# Fitting a nanobody to a bacterial RNA-binding protein

The target was an RNA-binding protein from bacteria, or possibly one domain of it. The binding site combined the exposed face of a helix, which offered tyrosine and leucine side chains, with a neighbouring strand that carried arginines. The binder was a nanobody, a single antibody domain with three variable loops, CDR1 to CDR3. Nothing was tested at the bench, so every structure and every change in binding described here is a computed prediction.

Target sequence: MDKIKDIVNDVMGDWAVKREGAGPEAPSAWLKKVLTKKELAHIRFNYFKKGVLGVWVDSSSWLYAFNLKKPDLLEKLRKVAGGIQDIRFRIGVTK

Starting nanobody: QVQLVESGGGLVQAGGSLRLSCAASGSIPNILGMGWYRQAPGKQRELVAAIMSSGGTIYADSVKGRFTISRDNAKNTVYLQMNSLKPGDTAVYYCNLQSLRYNDLVAYWGQGTQVTVSS

The two are predicted to dock like this:
Amino acid sequence: MDKIKDIVNDVMGDWAVKREGAGPEAPSAWLKKVLTKKELAHIRFNYFKKGVLGVWVDSSSWLYAFNLKKPDLLEKLRKVAGGIQDIRFRIGVTK
Amino acid sequence: QVQLVESGGGLVQAGGSLRLSCAASGSIPNILGMGWYRQAPGKQRELVAAIMSSGGTIYADSVKGRFTISRDNAKNTVYLQMNSLKPGDTAVYYCNLQSLRYNDLVAYWGQGTQVTVSS
């Protein structure tokens, strides 16, 4: 009866303690490490599958700008996370 | 058929100036921007400058303050004014155009024009 509550408490306790020895990061955190605050305001993480990082972009101007710098972005991203083969930008809602 | 035709390259002494032109012909829907890349022997092709259809510009750090990109909207022509040229600017310069098709970018490239800066 209480096993689910015990698991939830363990997860919450572990989460609160783990910040010094950080485990694997979510793909959205990789973008935060390599993009400026201004750039981050115009994108949203979509997916990461088979080495391809999918990203929503909120305008055609930002789509163009990000694709111009894609080789540099890929180089920076590979330094923070292995296994990235490509980034695919698409126009969509980023809120 | 889309064609990009570059002109204006050549030999110039260090400190000199050149103006490159690139004219786009053919029917190209949804042009997002045009720009210039360059490639020196043994090096990777690098972005030099780009101008968005919205008018915004992007420059490589190595050319900021020396190069200016501009566009003639009526002619689908982009220009690169290159001032204070240095031997390190020697490269083949390629015109690039990107358009949007079905939410994907399609890139078009010119044949390239040689710029040589002698000391």

Residues are numbered sequentially along each chain, not by an antibody numbering scheme. At the start, all three loops met the target's Y64, while the nanobody's Y37, L47 and A50 lay against the target's L68. CDR3 also reached L63 and N67 on the helix and R90 and I91 on the strand. Each variant was made from the best design so far, called the working design, and compared with it.

## CDR1 and CDR2 around the target's Y64

The first variant combined M to L at position 52 with N to D at position 103, and predicted affinity fell sharply. In CDR2, M52 had rested against the target's S61 and Y64. In CDR3, N103 had lain on R90 and hydrogen-bonded to the backbone of I91. The variant could not be placed reliably on the target. Leucine is branched where methionine is flexible, and aspartate lacks asparagine's hydrogen-bond donor, so either mutation could have been responsible.

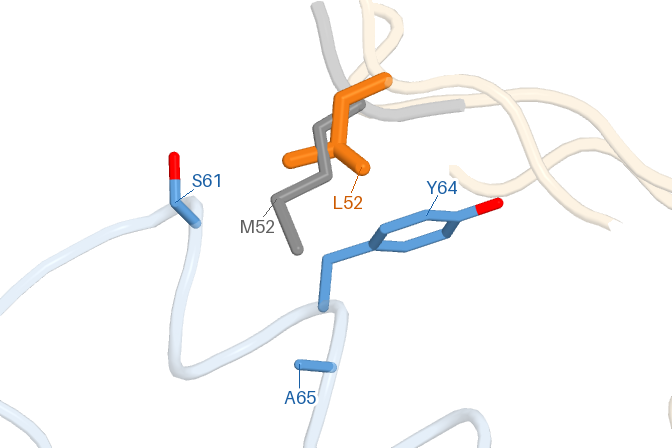
M to L at position 52 beside the target's S61, Y64 and A65, with the old side chain in gray, the new one in orange and target residues in blue. Here and below, any dashes link polar atoms that lie close in one sampled model; the text goes by what most predictions agree on, which may be fewer bonds.

Changing G to Q at position 33, in CDR1, also brought a large fall in predicted affinity. The glycine had only grazed the target's Y64, yet with glutamine no trustworthy binding position emerged. Glycine takes up almost no room and allows unusual backbone angles, and either property might have mattered here.

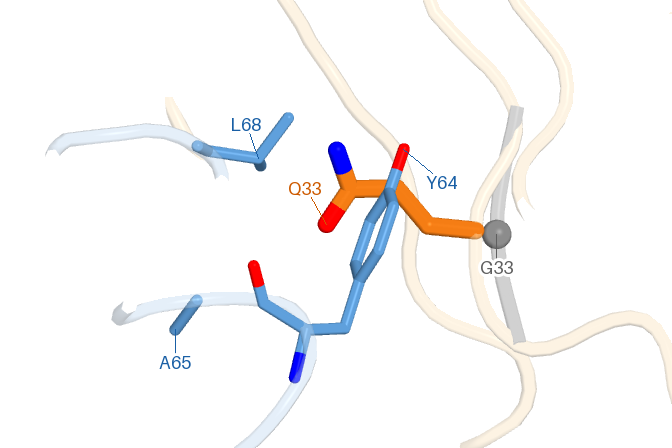
G to Q at position 33, laid onto the earlier design's pose, with the target's Y64, A65 and L68.

## CDR3 and its neighbours along the helix

With Q to Y at position 98 and L to V at position 105, both in CDR3, predicted affinity rose. Q98 had contacted only the target's Y64, whereas the tyrosine lay against L68 as well. The smaller V105 kept leucine's contacts with L63 and N67. An aromatic ring covering more of this hydrophobic face was a plausible explanation, although the mutations came together and neither could take sole credit. Both were carried into the working design.

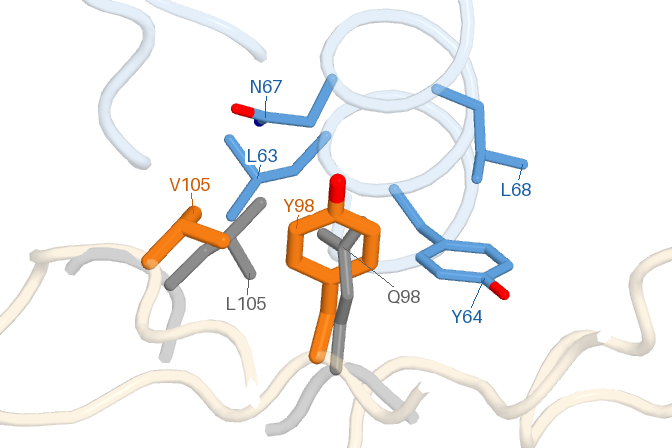
Q to Y at position 98 and L to V at position 105, with the target's L63, Y64, N67 and L68.

The next variant paired G to D at position 33 with I to A at position 58, and predicted affinity dropped steeply. G33 had been in light contact with the target's Y64, and I58, in CDR2, with A65 and L68. The modelled complex became too uncertain to interpret. A charged side chain may have crowded the helix, but the loss of hydrophobic bulk at 58 could not be separated from that.

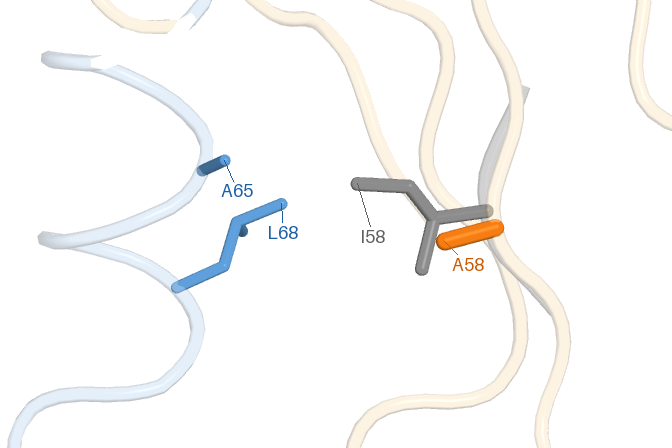
I to A at position 58, laid onto the earlier design's pose, near the target's A65 and L68.

V to Q at position 105, on its own, lowered predicted affinity. Glutamine still met the target's L63 and N67 and also reached Y64. Elsewhere, the nanobody's L100 gained contact with I91 and N103 formed a backbone-to-backbone hydrogen bond with it, while L32 lost touch with L63. These contacts did not clearly explain the fall, though a polar amide may have been a poorer partner for L63 than valine was.

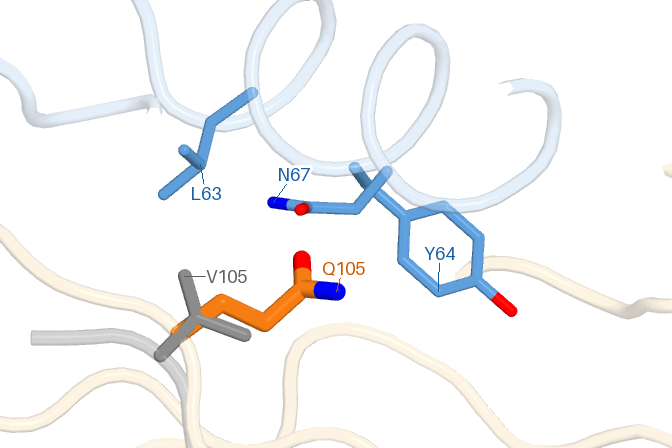
V to Q at position 105, with the old binder laid onto the new pose and the target's L63, Y64 and N67 drawn.

Predicted affinity also fell for L to A at position 100, in CDR3. Leucine had leaned on the target's L63, but alanine made no lasting contact. The nanobody's N103 also lost both its packing against I91 and its hydrogen bond to that residue's backbone. This suggested that L100 helped hold the loop against the strand as well as covering part of the helix.

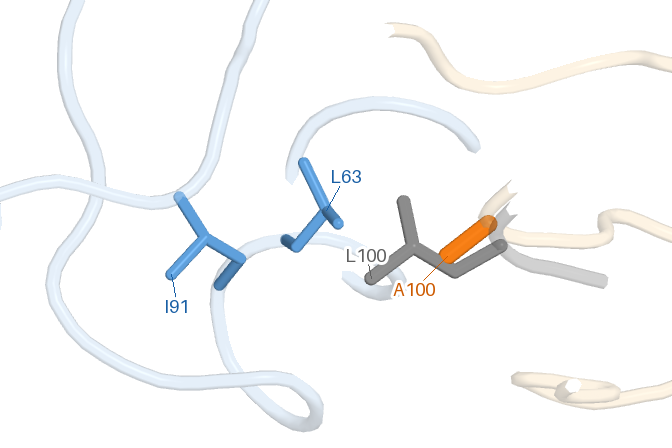
L to A at position 100, with the target's L63 and I91.

When L to V at position 32 was combined with L to E at position 100, predicted affinity fell a long way. In the working design, L32 of CDR1 spanned the target's S60, L63 and Y64, and L100 joined it on L63. The variant had no dependable placement. Shortening one leucine and replacing the other with a charge probably weakened their shared hydrophobic patch, in proportions that remained unknown.

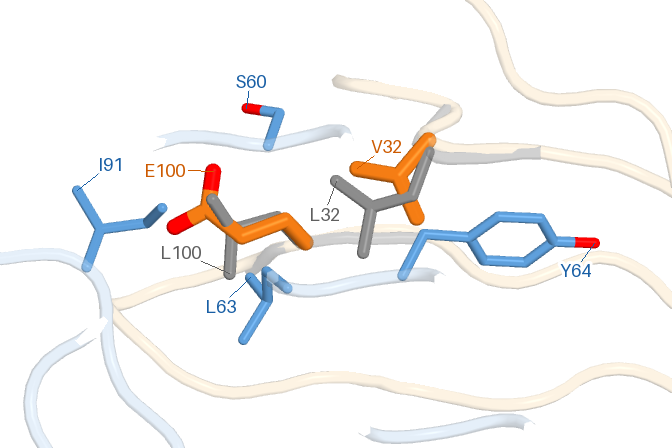
L to V at position 32 and L to E at position 100, laid onto the earlier design's pose, with the target's S60, L63, Y64 and I91.

S to G at position 54, together with L to G at position 100, likewise cut predicted affinity heavily. S54, in CDR2, had hydrogen-bonded to the target's S61, and L100 had covered L63. No convincing complex was found. Glycine could supply neither side-chain interaction and may have loosened both loops, but the pairing left the importance of S54 unresolved.

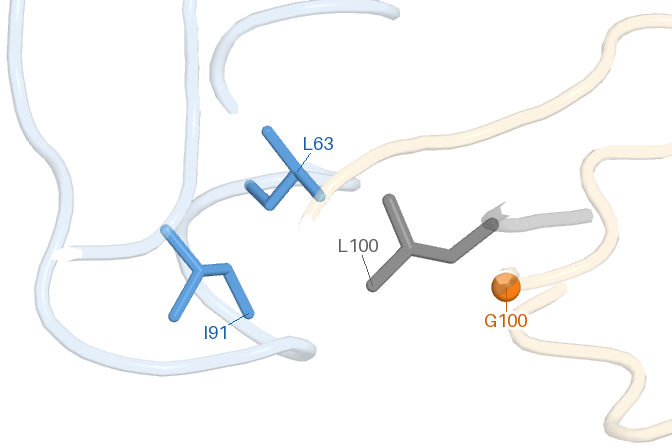
L to G at position 100, with the target's L63 and I91.

## CDR1 and CDR3 on the Y64 and L68 patch

Mutating Y to E at position 98 made predicted affinity fall. Tyrosine had bridged the target's Y64 and L68, while glutamate kept only Y64, much like the original glutamine. The ring's broad surface seemed to matter, and a charge beside these hydrophobic residues may have added a cost.

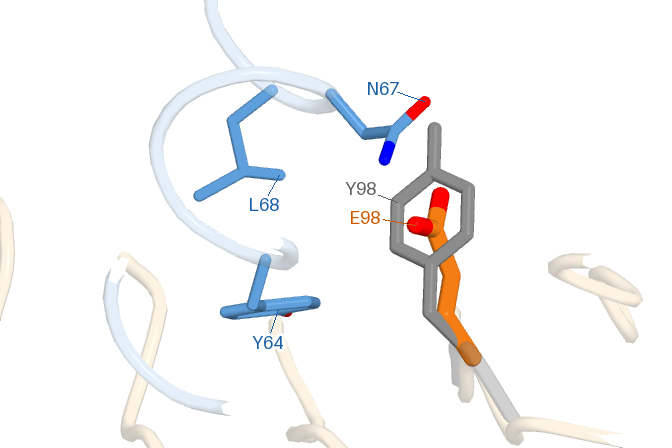
Y to E at position 98, with the target's Y64, N67 and L68.

For G to F at position 33, the fall in predicted affinity was large. Glycine's faint contact with the target's Y64 gave way to a complex that could not be modelled with any assurance. Phenylalanine can pair well with tyrosine, so the result suggested that polarity alone did not explain glutamine's effect here.

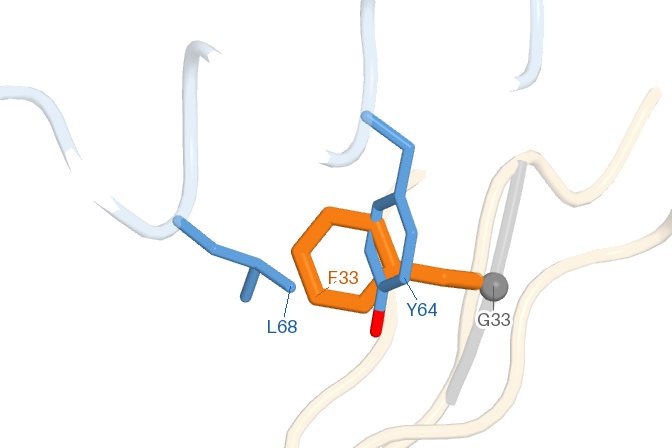
G to F at position 33, laid onto the earlier design's pose, with the target's Y64 and L68.

G to N at position 33 sent predicted affinity far down as well. Again the nanobody's position, previously with G33 skimming the target's Y64, became uncertain. Asparagine often tolerates the backbone angles that glycine adopts, so this hinted at a shortage of space without proving it.

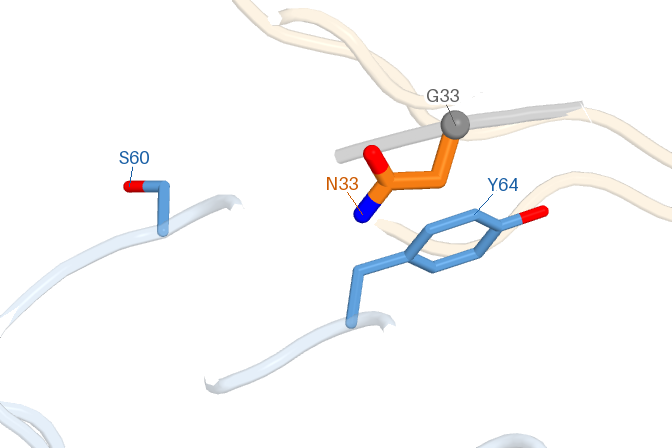
G to N at position 33, laid onto the earlier design's pose, with the target's S60 and Y64.

Predicted affinity declined with Y to I at position 98. Isoleucine stayed against the target's Y64 but, like glutamate, missed L68. Being hydrophobic was apparently not enough, and the position seemed to need the reach and flat shape of the ring.

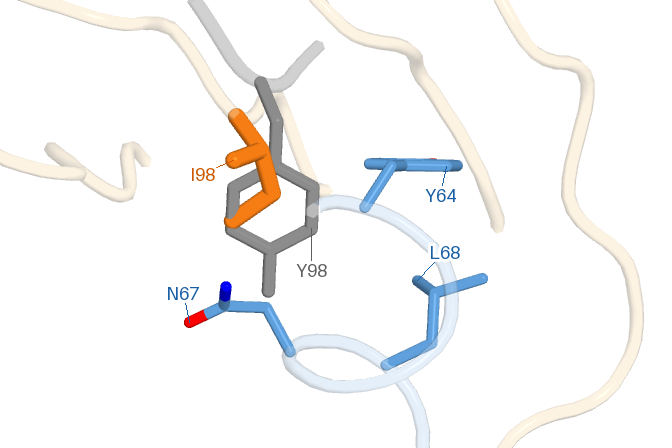
Y to I at position 98, with the target's Y64, N67 and L68.

A variant carrying G to S at position 33 and Y to S at position 98 showed a steep fall in predicted affinity. It added a small side chain next to the target's Y64 and removed the ring that had covered Y64 and L68, leaving no credible binding arrangement. Both positions had already been sensitive, so this did not establish whether serine alone could fit at 33.

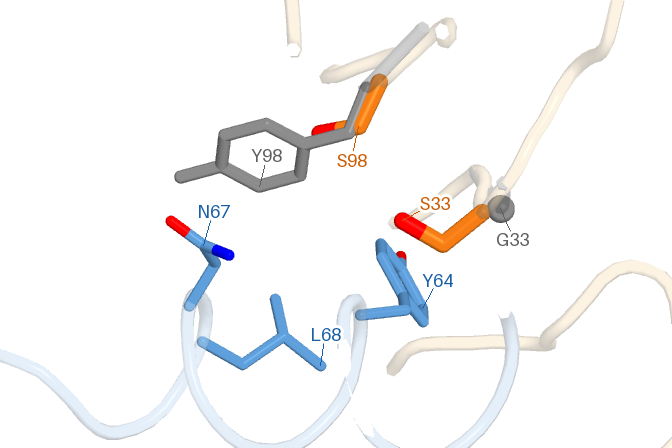
G to S at position 33 and Y to S at position 98, laid onto the earlier design's pose, with the target's Y64, N67 and L68.

L to I at position 32, combined with V to Q at position 105, reduced predicted affinity. Isoleucine retained the target's S60 but lost L63 and Y64, and the nanobody's Y98 came away from L68. Q105 kept L63 and N67 and added a hydrogen bond to N67, while L100 and N103 gained the same contacts with I91 as in the earlier Q105 variant. The new hydrogen bonds apparently did not repay the lost packing. Since Q105 had lowered predicted affinity alone, the share due to I32 was unclear.

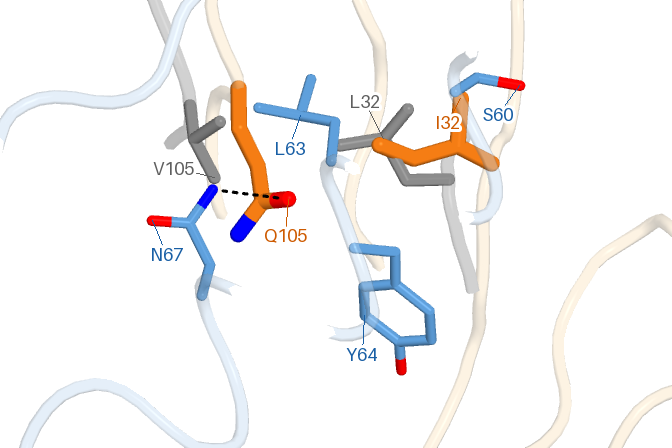
L to I at position 32 and V to Q at position 105, with the target's S60, L63, Y64 and N67.

## The loops across helix and strand

M to P at position 52 raised predicted affinity. Methionine had touched the target's S61 and Y64, and proline touched only Y64, so the contacts alone did not account for the gain. Proline's compact ring can sit well against an aromatic side chain, and its restricted backbone may have steadied CDR2. P52 joined Y98 and V105 in the working design.

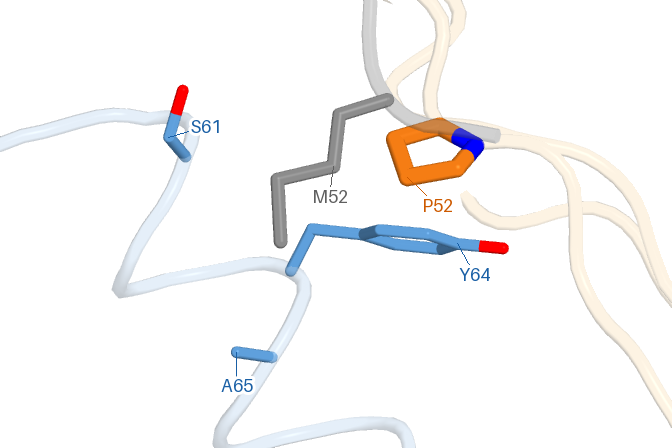
M to P at position 52, with the target's S61, Y64 and A65.

On that background, G to D at position 33 was tried alone, and predicted affinity plunged. Where glycine had brushed the target's Y64, aspartate left the nanobody without a well-defined place to bind. The mutation was therefore enough to cause a large fall without any change at 58, consistent with a position that had little room for a side chain.

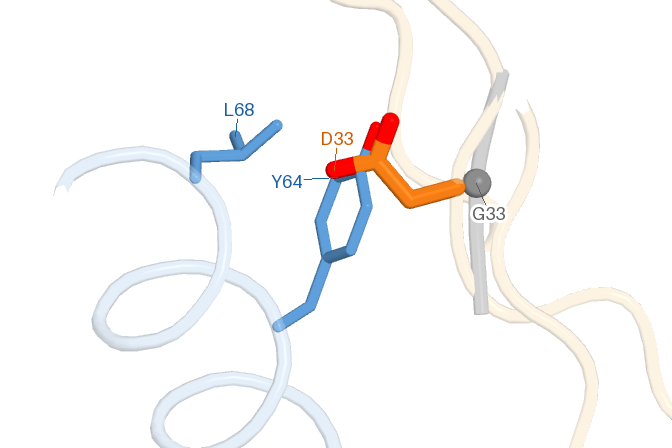
G to D at position 33, laid onto the earlier design's pose, with the target's Y64 and L68.

A rise in predicted affinity followed N to I at position 103. Both residues lay against the target's R90 and I91, but asparagine's hydrogen bond to the I91 backbone was replaced by one between the two backbones. Isoleucine favors an extended, strand-like conformation and probably suited both I91 and the hydrocarbon stem of R90. Such a backbone bond had also appeared in the Q105 variants, so it was no guarantee of a gain by itself. I103 was kept in the working design.

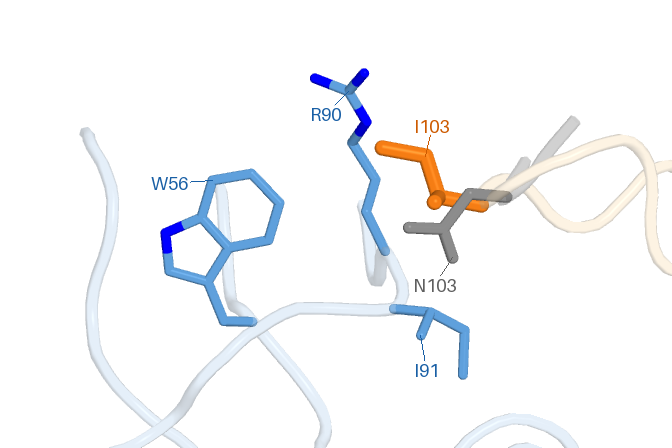
N to I at position 103, with the old binder laid onto the new pose and the target's W56, R90 and I91 drawn.

Pairing A to V at position 50 with T to G at position 57, both in CDR2, led to a fall in predicted affinity. Valine still contacted the target's L68, but the nanobody's Y37 lost its packing on L68 and its hydrogen bond to that residue's backbone. T57's marginal contact with the target's K5 also disappeared. The bulkier valine may have pushed L68 away from Y37, although a loop loosened by glycine could have contributed.

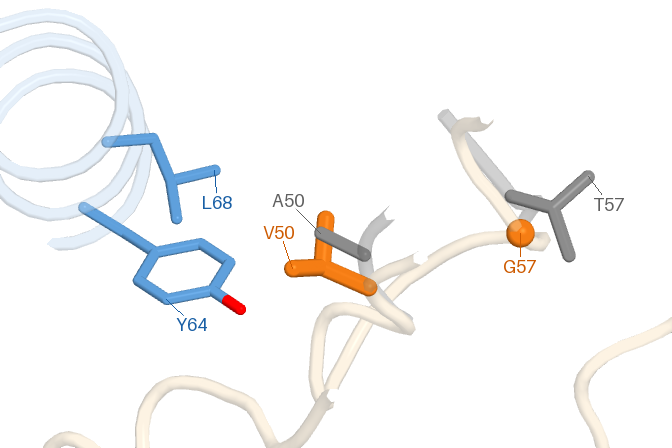
A to V at position 50 and T to G at position 57, with the target's Y64 and L68.

T to K at position 57 left predicted affinity essentially unchanged. Threonine had scarcely reached the target's K5, and lysine made no persistent contact, which suggested that this side chain mattered little to the interface. The working design kept T57.

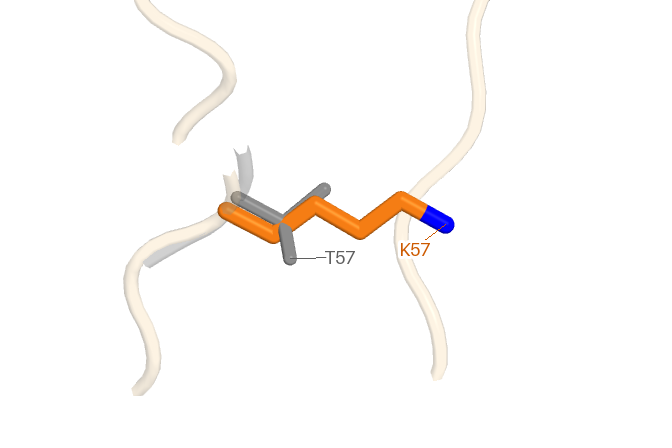
T to K at position 57, with no target residue close enough to be drawn.

## The interface as a whole

The best design carried Q to Y at position 98, L to V at position 105, M to P at position 52 and N to I at position 103. Its predicted affinity was far above that of the starting nanobody, though the modelled interface was only moderately certain.

Final nanobody: QVQLVESGGGLVQAGGSLRLSCAASGSIPNILGMGWYRQAPGKQRELVAAIPSSGGTIYADSVKGRFTISRDNAKNTVYLQMNSLKPGDTAVYYCNLYSLRYIDVVAYWGQGTQVTVSS

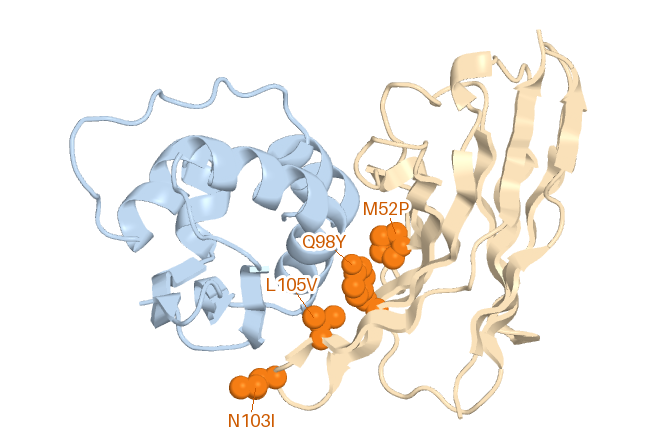
The final complex, with the target in pale blue, the nanobody in pale orange and the side chains that differ from the start as orange spheres.

The predictions favored close, mostly hydrophobic cover of the target's L63, Y64 and L68. At the centre, tyrosine was the best residue tried at nanobody position 98, where it finally spanned Y64, N67 and L68 and hydrogen-bonded to the N67 backbone. Around it, they favored leucines at 32 and 100, a compact proline at 52 and a nonpolar valine at 105, with Y37, L47 and a small A50 enclosing L68.

At the strand, they favored a branched hydrophobic residue at 103, with its backbone bonded to the target's I91. The acidic D104 formed salt bridges with R88 and R90, while at the edges the nanobody's Q44 met P71 and E75, and I58 met V8. The importance of those contacts was not tested separately.

Above all, the predictions favored keeping glycine at 33, since every variant that replaced it lost heavily. They also argued against shortening L100, giving up the ring at 98 or putting glutamine at 105, even when that brought extra hydrogen bonds.